# Shaping an antibody interface against a peptidase S24-like protein

The target was a peptidase S24-like protein from Actinomycetes. Its site consisted mostly of strands and loops, with small nonpolar side chains interspersed among acidic residues and arginines.

Target sequence: MMKVIAERLAAGETVSFRPTGSSMVPLIRSRQLVTVAPCDPAAVEVGDIVLARVAGAVYLHLVSAVDHARGRVRISNNRGRVNGWTNHARVYGICVAVDGNPRPRTAGKAL

Starting antibody Fv: VH: EVQLVQSGAEVKKPGESLKISCKGSGYSFTSYALGWVRQMPGKGLEWMGIIYPGVSYTRYSPSFQGQVTISADKSITTAYLQWSSLKASDTAMYYCARDLTPGGRLYWGQGTLVTVSS VL: DIVMTQTPLSSPVTLGQPASISCRSSQSLVDDNGDNLLSWLQQRPGQPPRLLIYDASHRDSGVPDRFSGSGAGTDFTLKISRVEAEDVGVYYCMQELELLSTFGGGTKVEIK

This is the structural model for those sequences.
């Protein structure tokens, strides 16, 4: 599933799908409709939700740190568990909406 | 060079409010989490909570949830730690610290001594 | 929550002799890349903490090579090969696998 979505994003396509699991609660609940768009990995910020590969797995998780000098981002779930660092080439897209509600980049509210 | 500069020492009475600050410079303020650490006199370090300044999203240690407010103003690259009503047990050194990067760089402020005397 | 247990509580050492500090976590600190997310901090008297070691074994910039970290999974060690007077202070391990991290209880290194 996630690898097919990553391929469509690489082709410039915005993709909507319903992920399962609880690791992103309350930002994304199981089977909510998420919309992911192509992004410039160098422009992502801490707090963004991205589709990214860490080692052999593709996650729809948070950016918890950014290292511009090395072109890397740290991927974590919303329970605070770090997946690991990955490079810009493995950041496939950014979540722009959940159940049709746009994600504010700098909303300043707990999600 | 990365710097975290904290506001000066405070002497307070129980029941007073307080807001202390941590100004970051020399790095992209929104690229890293920033946290607050308490050190009670003669005791070890304990994380109070962290903030993602770009989105003002916070996580608190269970012991500190509801006891303090962590906030940030990214326009002046400043994080805050705030009490609505101080207790004598809040007497401690408070540090701000920037989260680790792939280079393992953890930067600390110089500390803010808060003394609350009953 | 990840509990960090540090031993010994105090390590009095003769100048020039080695010191060894142990840290154990309640769960593995390995991330998806296989990196061990454990840091060692030094706090000299009257100073803020300072990063010594990250990812269990990597010295931070400017840290003398007499400091070394080792270990994996749940068991980690900081060694000082020859203790100098400037090494007096309290040493903390800290886990980074969870973003709201936790410290060990600290180990006081002092000259006897």

Nothing was measured in an assay: all structures and effects on binding were computed. Residues are numbered sequentially along each chain, not by an antibody scheme. Those marked heavy or light belong to the antibody, and the rest to the target. Each design was made from the running best, initially the starting Fv, and only improvements were carried forward.

## The CDR1 loops and heavy CDR2

The light D31→T variant was predicted to bind less strongly than the starting Fv. The aspartate had only grazed target V82, N83 and G84, whereas threonine rested against G84. This closer contact did not explain the loss.

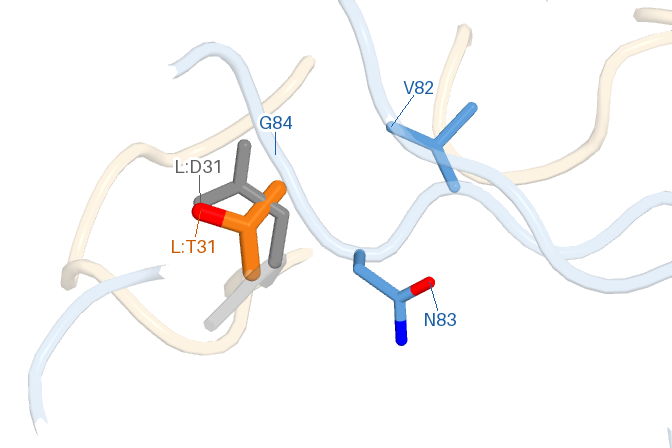
Light D31→T beside target V82, N83 and G84, with the old side chain gray, the new one orange and target residues blue. Each close-up shows one of several predicted models, with close polar atoms joined by dashes; a bond that most other predictions lack is treated as absent in the text.

When heavy S31→W was introduced, predicted binding was greatly weakened. The serine's backbone had been hydrogen-bonded to that of target V66, but the variant could not be placed reliably on the target. The indole may have been too bulky here.

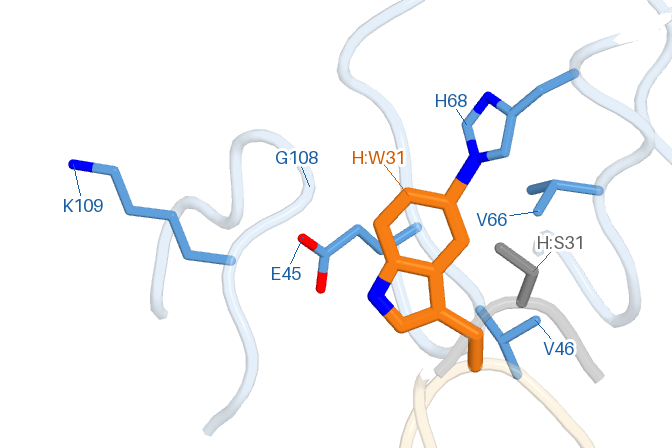
Heavy S31→W near target E45, V46, V66 and H68.

As a result of heavy A33→I and heavy Y57→N, computed affinity increased. Alanine had made no lasting contact, while the longer isoleucine reached target S64. Asparagine preserved the hydrogen bond that tyrosine had made to target N78. Filling a gap was a plausible benefit, though neither mutation was tested alone. Both entered the running best.

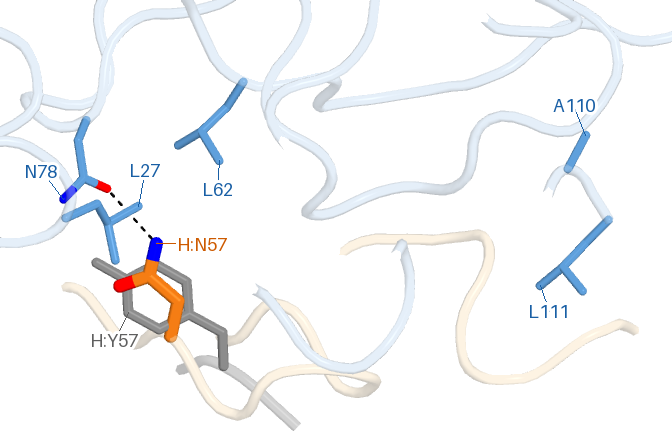
Heavy Y57→N near target L27, L62 and N78.

With heavy Y52→N and light D31→Q, modelled binding went down sharply. The tyrosine had lain against target V46 and S64, and the aspartate had brushed V82 through G84. No dependable structure of the complex emerged, and this design alone could not apportion the loss.

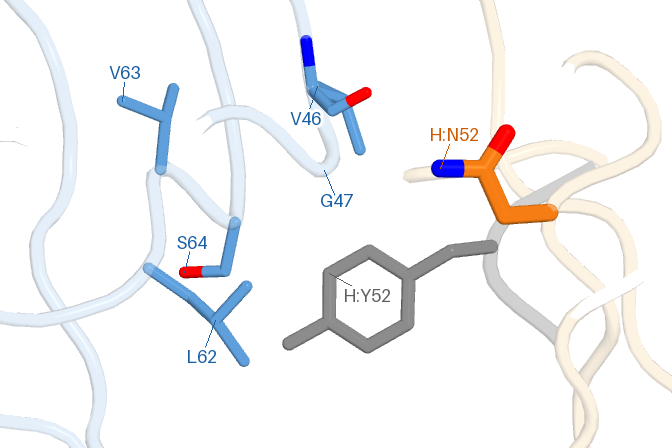
Heavy Y52→N, overlaid on the earlier design's pose, with target V46, G47, L62 and S64.

Carrying only light D31→Q, the antibody was predicted to associate far less readily than the running best. Glutamine merely skimmed target V82 through W85. Nearby, light D32 and light N33 lost their hydrogen bonds to the backbone of N83 and W85. Heavy P102 also left target D67, although the backbone of heavy L100 gained a bond to R74. Since threonine had also done harm, light D31 may have served to hold its loop in shape.

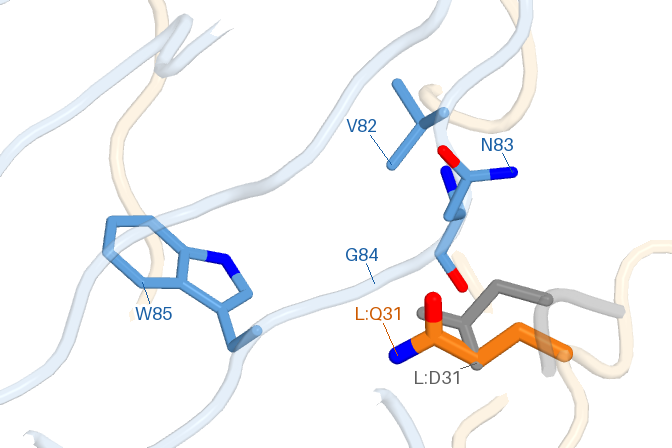
Light D31→Q beside target V82, N83, G84 and W85.

## Heavy CDR3 and the surrounding loops

The variant with heavy G103→S and light H58→Y appeared, by prediction, to bind much less strongly than the running best. Glycine had scarcely reached target R70, histidine had lacked a steady partner, and the variant's placement was uncertain. Heavy CDR3 may have needed glycine's backbone freedom, but the two effects were not separated.

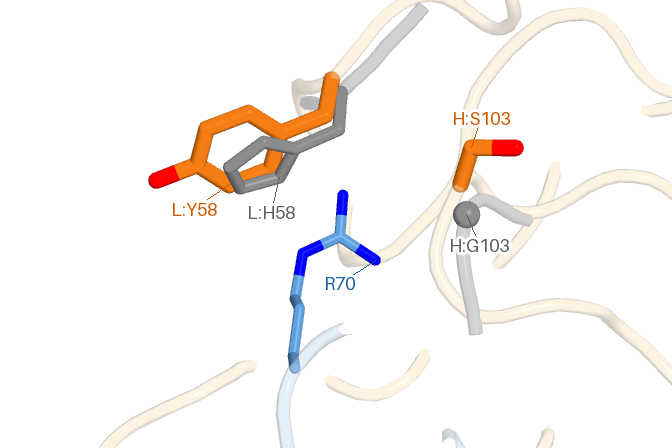
Heavy G103→S and light H58→Y, overlaid on the earlier design's pose, with target R70.

When heavy T30→S and heavy Y52→I were introduced, predicted binding was essentially unchanged. Serine, like threonine, made only glancing contact with target V46. Isoleucine kept tyrosine's contact with V46 but not S64. Elsewhere, heavy R59 lost its bond to the target R79 backbone, and heavy P102 drew away from D67 and W85. The aromatic ring seemed dispensable in this pairing, but neither mutation was kept.

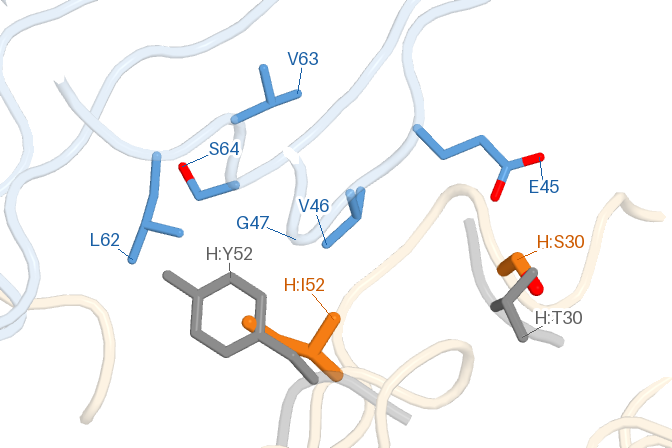
Heavy Y52→I and heavy T30→S near target V46, G47, L62 and S64.

As a result of heavy D99→Y, computed affinity decreased greatly. Aspartate had formed a salt bridge with target R74. The bulky, neutral tyrosine found no stable partner, and the antibody shifted on the target, suggesting that the charge pair had helped to anchor it.

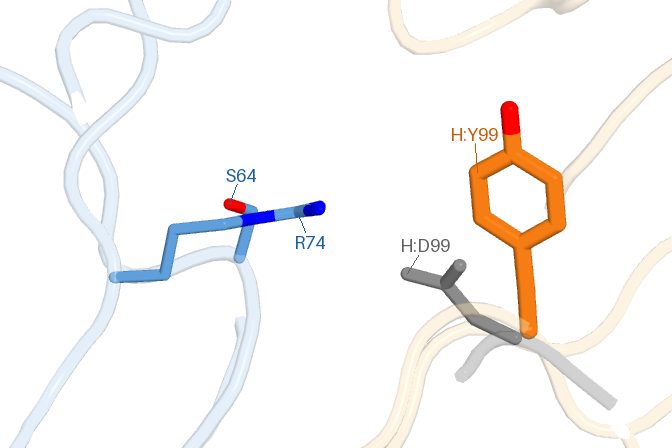
Heavy D99→Y with target S64 and R74.

## The light chain along target G80 to W85

With light L99→E, modelled binding went down. Leucine had nestled against target S64, G80 and V82. Glutamate kept the G80 contact and its backbone bond, and made hydrogen bonds to S64 and S76, but gave up V82. Light D32 gained a bond to N83, while heavy R59 lost its hold on R79. The new bonds probably failed to repay the cost of removing a carboxylate from water.

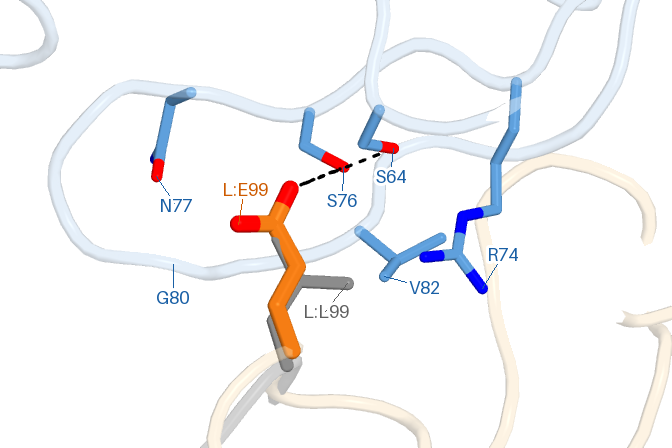
Light L99→E among target S64, S76, G80 and V82.

The light N33→Y variant was expected to associate less readily than the running best. Asparagine's hydrogen bond to the target W85 backbone gave way to tyrosine packing against V54. The short, directional polar contact was apparently worth more.

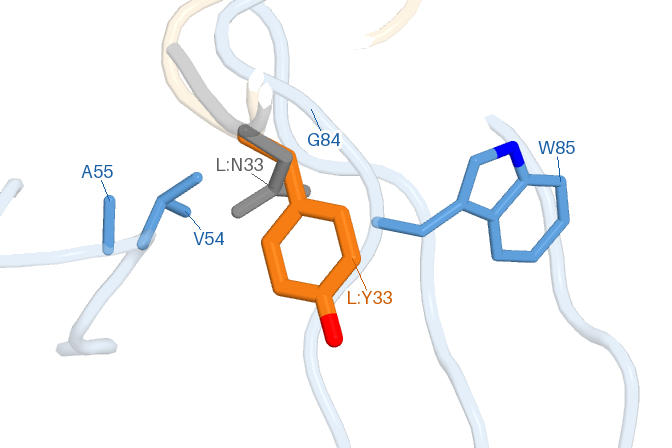
Light N33→Y near target V54, A55, G84 and W85.

The light L99→Y variant was predicted to bind far less strongly than the running best. Tyrosine retained leucine's contacts with target S64, G80 and V82, including the backbone bond, and light D32 gained a bond to N83. The contacts therefore left the loss unexplained. Taken with the glutamate result, it suggested a preference for a moderately sized aliphatic side chain.

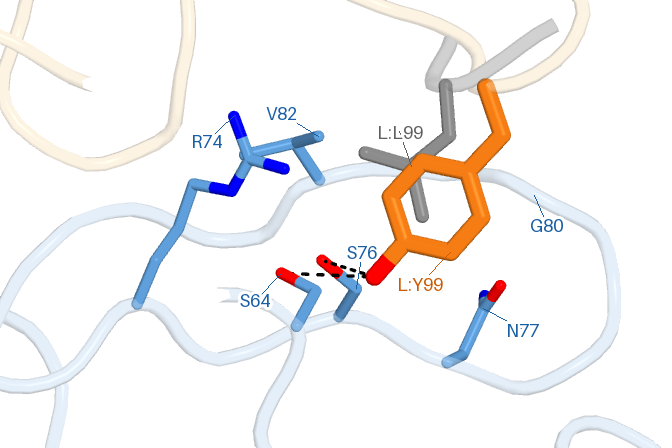
Light L99→Y among target S64, S76, G80 and V82.

## Heavy CDR1 and the CDR3 loops

When heavy S31→Y was introduced, computed binding was severely weakened. In the running best, serine only brushed target V46 and V66. Tyrosine, like tryptophan before it, left the complex without a trustworthy arrangement. Even a position with little contact could evidently be sensitive to a large ring.

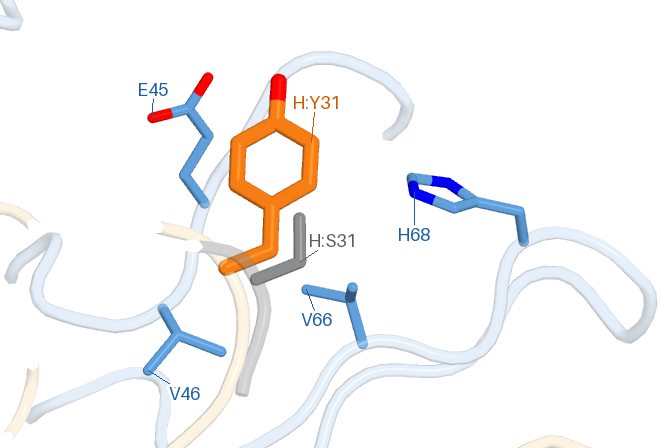
Heavy S31→Y, overlaid on the earlier design's pose, with target E45, V46, V66 and H68.

As a result of heavy P102→Y and light L97→E, predicted affinity decreased. Tyrosine kept proline's contacts with target D67 and W85, reached R70 and R72, and hydrogen-bonded to R72. Glutamate kept leucine's packing against R81 and backbone bond to V82, adding a salt bridge to R81. These richer contacts did not account for the decline, though losing proline's rigidity was one possible cost.

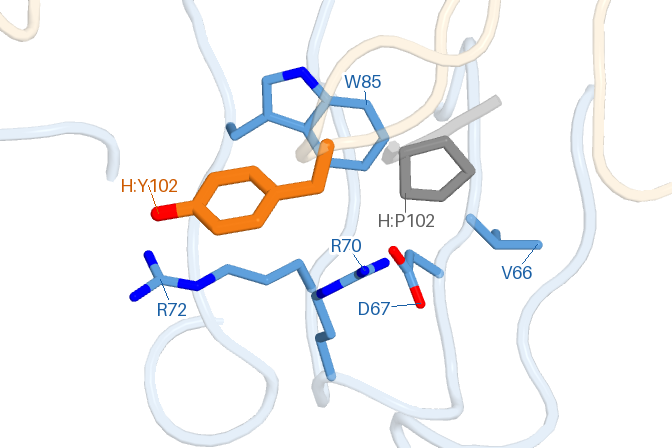
Heavy P102→Y with target D67, R70, R72 and W85.

## The heavy chain along target E45 to D48

With heavy V55→I, modelled binding went up. Valine had scarcely met target G47, while isoleucine, one carbon larger, settled against it. Glycine has no side chain, so the extra reach probably helped close the gap to its backbone. Heavy N57 also gained contact with target L27, and light D31 with G84. The mutation joined the running best.

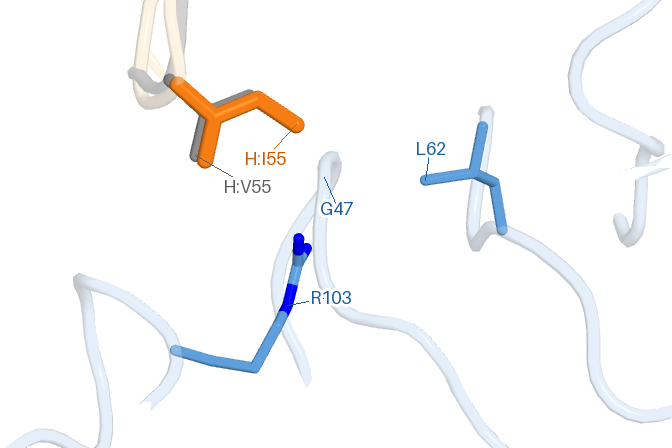
Heavy V55→I near target G47, L62 and R103.

The heavy G54→R variant was predicted to associate more readily than the running best. Glycine had made no persistent contact. Arginine lay along target E45, formed salt bridges with E45 and D48, and hydrogen-bonded to the backbone of V46 and P104. Its long, positively charged side chain seemed well matched to this cluster of acids and carbonyls. Heavy R59 exchanged its R79 contacts for a bond to the V25 backbone, and light E98 met R81. This mutation was also kept.

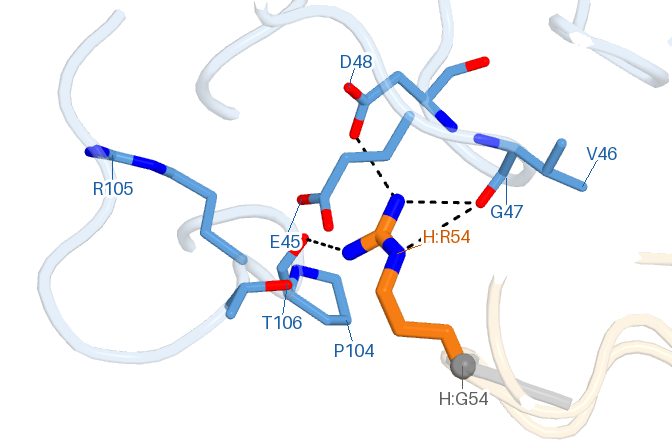
Heavy G54→R with target E45, V46, D48 and P104.

In this new background, the heavy S31→Y variant was computed to bind far less strongly than the running best. Serine had grazed target V46, and tyrosine did little more against E45 and V46. Heavy R54 now sat near the like charge of target K109, and heavy R59 lost its V25 bond. The ring may thus have done its harm by disturbing heavy CDR2.

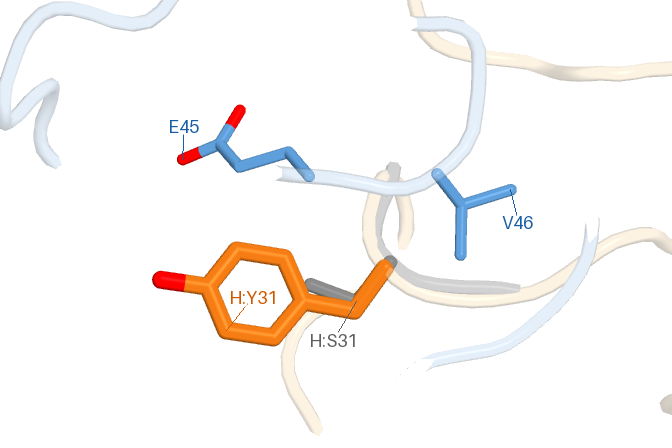
Heavy S31→Y beside target E45 and V46.

## Heavy CDR3 and light CDR1

When heavy G103→D and light D32→Y were introduced, predicted binding was weakened. Heavy D103 formed a salt bridge with target R70, which glycine had hardly reached. Light Y32 lay against V54 and Y59, but lacked the original aspartate's hydrogen bonds to Y59 and the N83 backbone. Light D31 and light L37 lost contact with G84 and V82, respectively, although light L99 regained S64. Disruption of light CDR1 plausibly outweighed the new charge pair, but neither mutation was isolated.

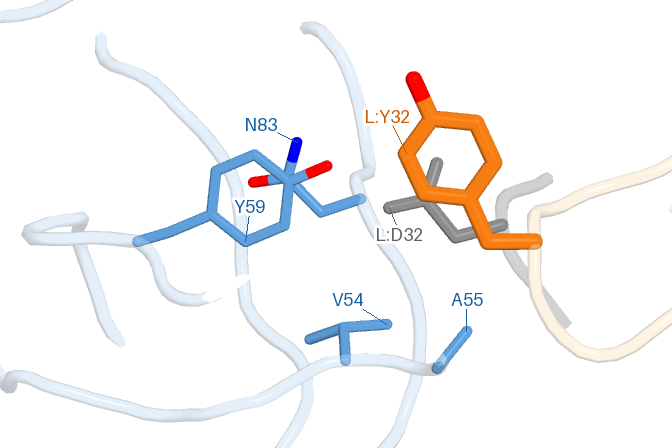
Light D32→Y with target V54, A55, Y59 and N83.

## The interface as a whole

The best design combined heavy A33→I, G54→R, V55→I and Y57→N with an unchanged light chain. It was predicted to bind far more strongly than the starting Fv, through a confidently modelled interface.

Its sequence: VH: EVQLVQSGAEVKKPGESLKISCKGSGYSFTSYILGWVRQMPGKGLEWMGIIYPRISNTRYSPSFQGQVTISADKSITTAYLQWSSLKASDTAMYYCARDLTPGGRLYWGQGTLVTVSS VL: DIVMTQTPLSSPVTLGQPASISCRSSQSLVDDNGDNLLSWLQQRPGQPPRLLIYDASHRDSGVPDRFSGSGAGTDFTLKISRVEAEDVGVYYCMQELELLSTFGGGTKVEIK

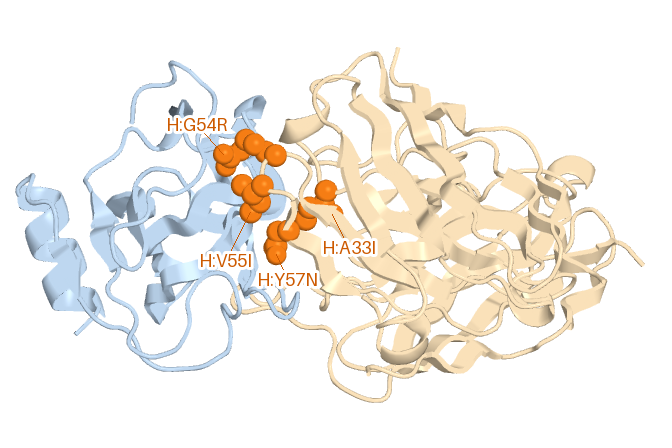
The whole final complex, with the target pale blue, the antibody pale orange and side chains that differ from the start as orange spheres.

The predictions favored arginine at heavy 54 facing target E45 and D48, isoleucine at heavy 55 against G47, and aspartate at heavy 99 paired with R74. Isoleucine at heavy 33 and asparagine at heavy 57 were favored as a pair, and either tyrosine or isoleucine at heavy 52 could cover V46. On the light chain, they favored keeping the short polar run of D31, D32 and N33 along target N83 to W85, and leucine at light 99 over G80 and V82.

They argued against large aromatic rings at heavy 31, heavy 99, light 33 and light 99, against glutamate at light 99, and against trading the hydrogen bonds of light CDR1 for extra bulk.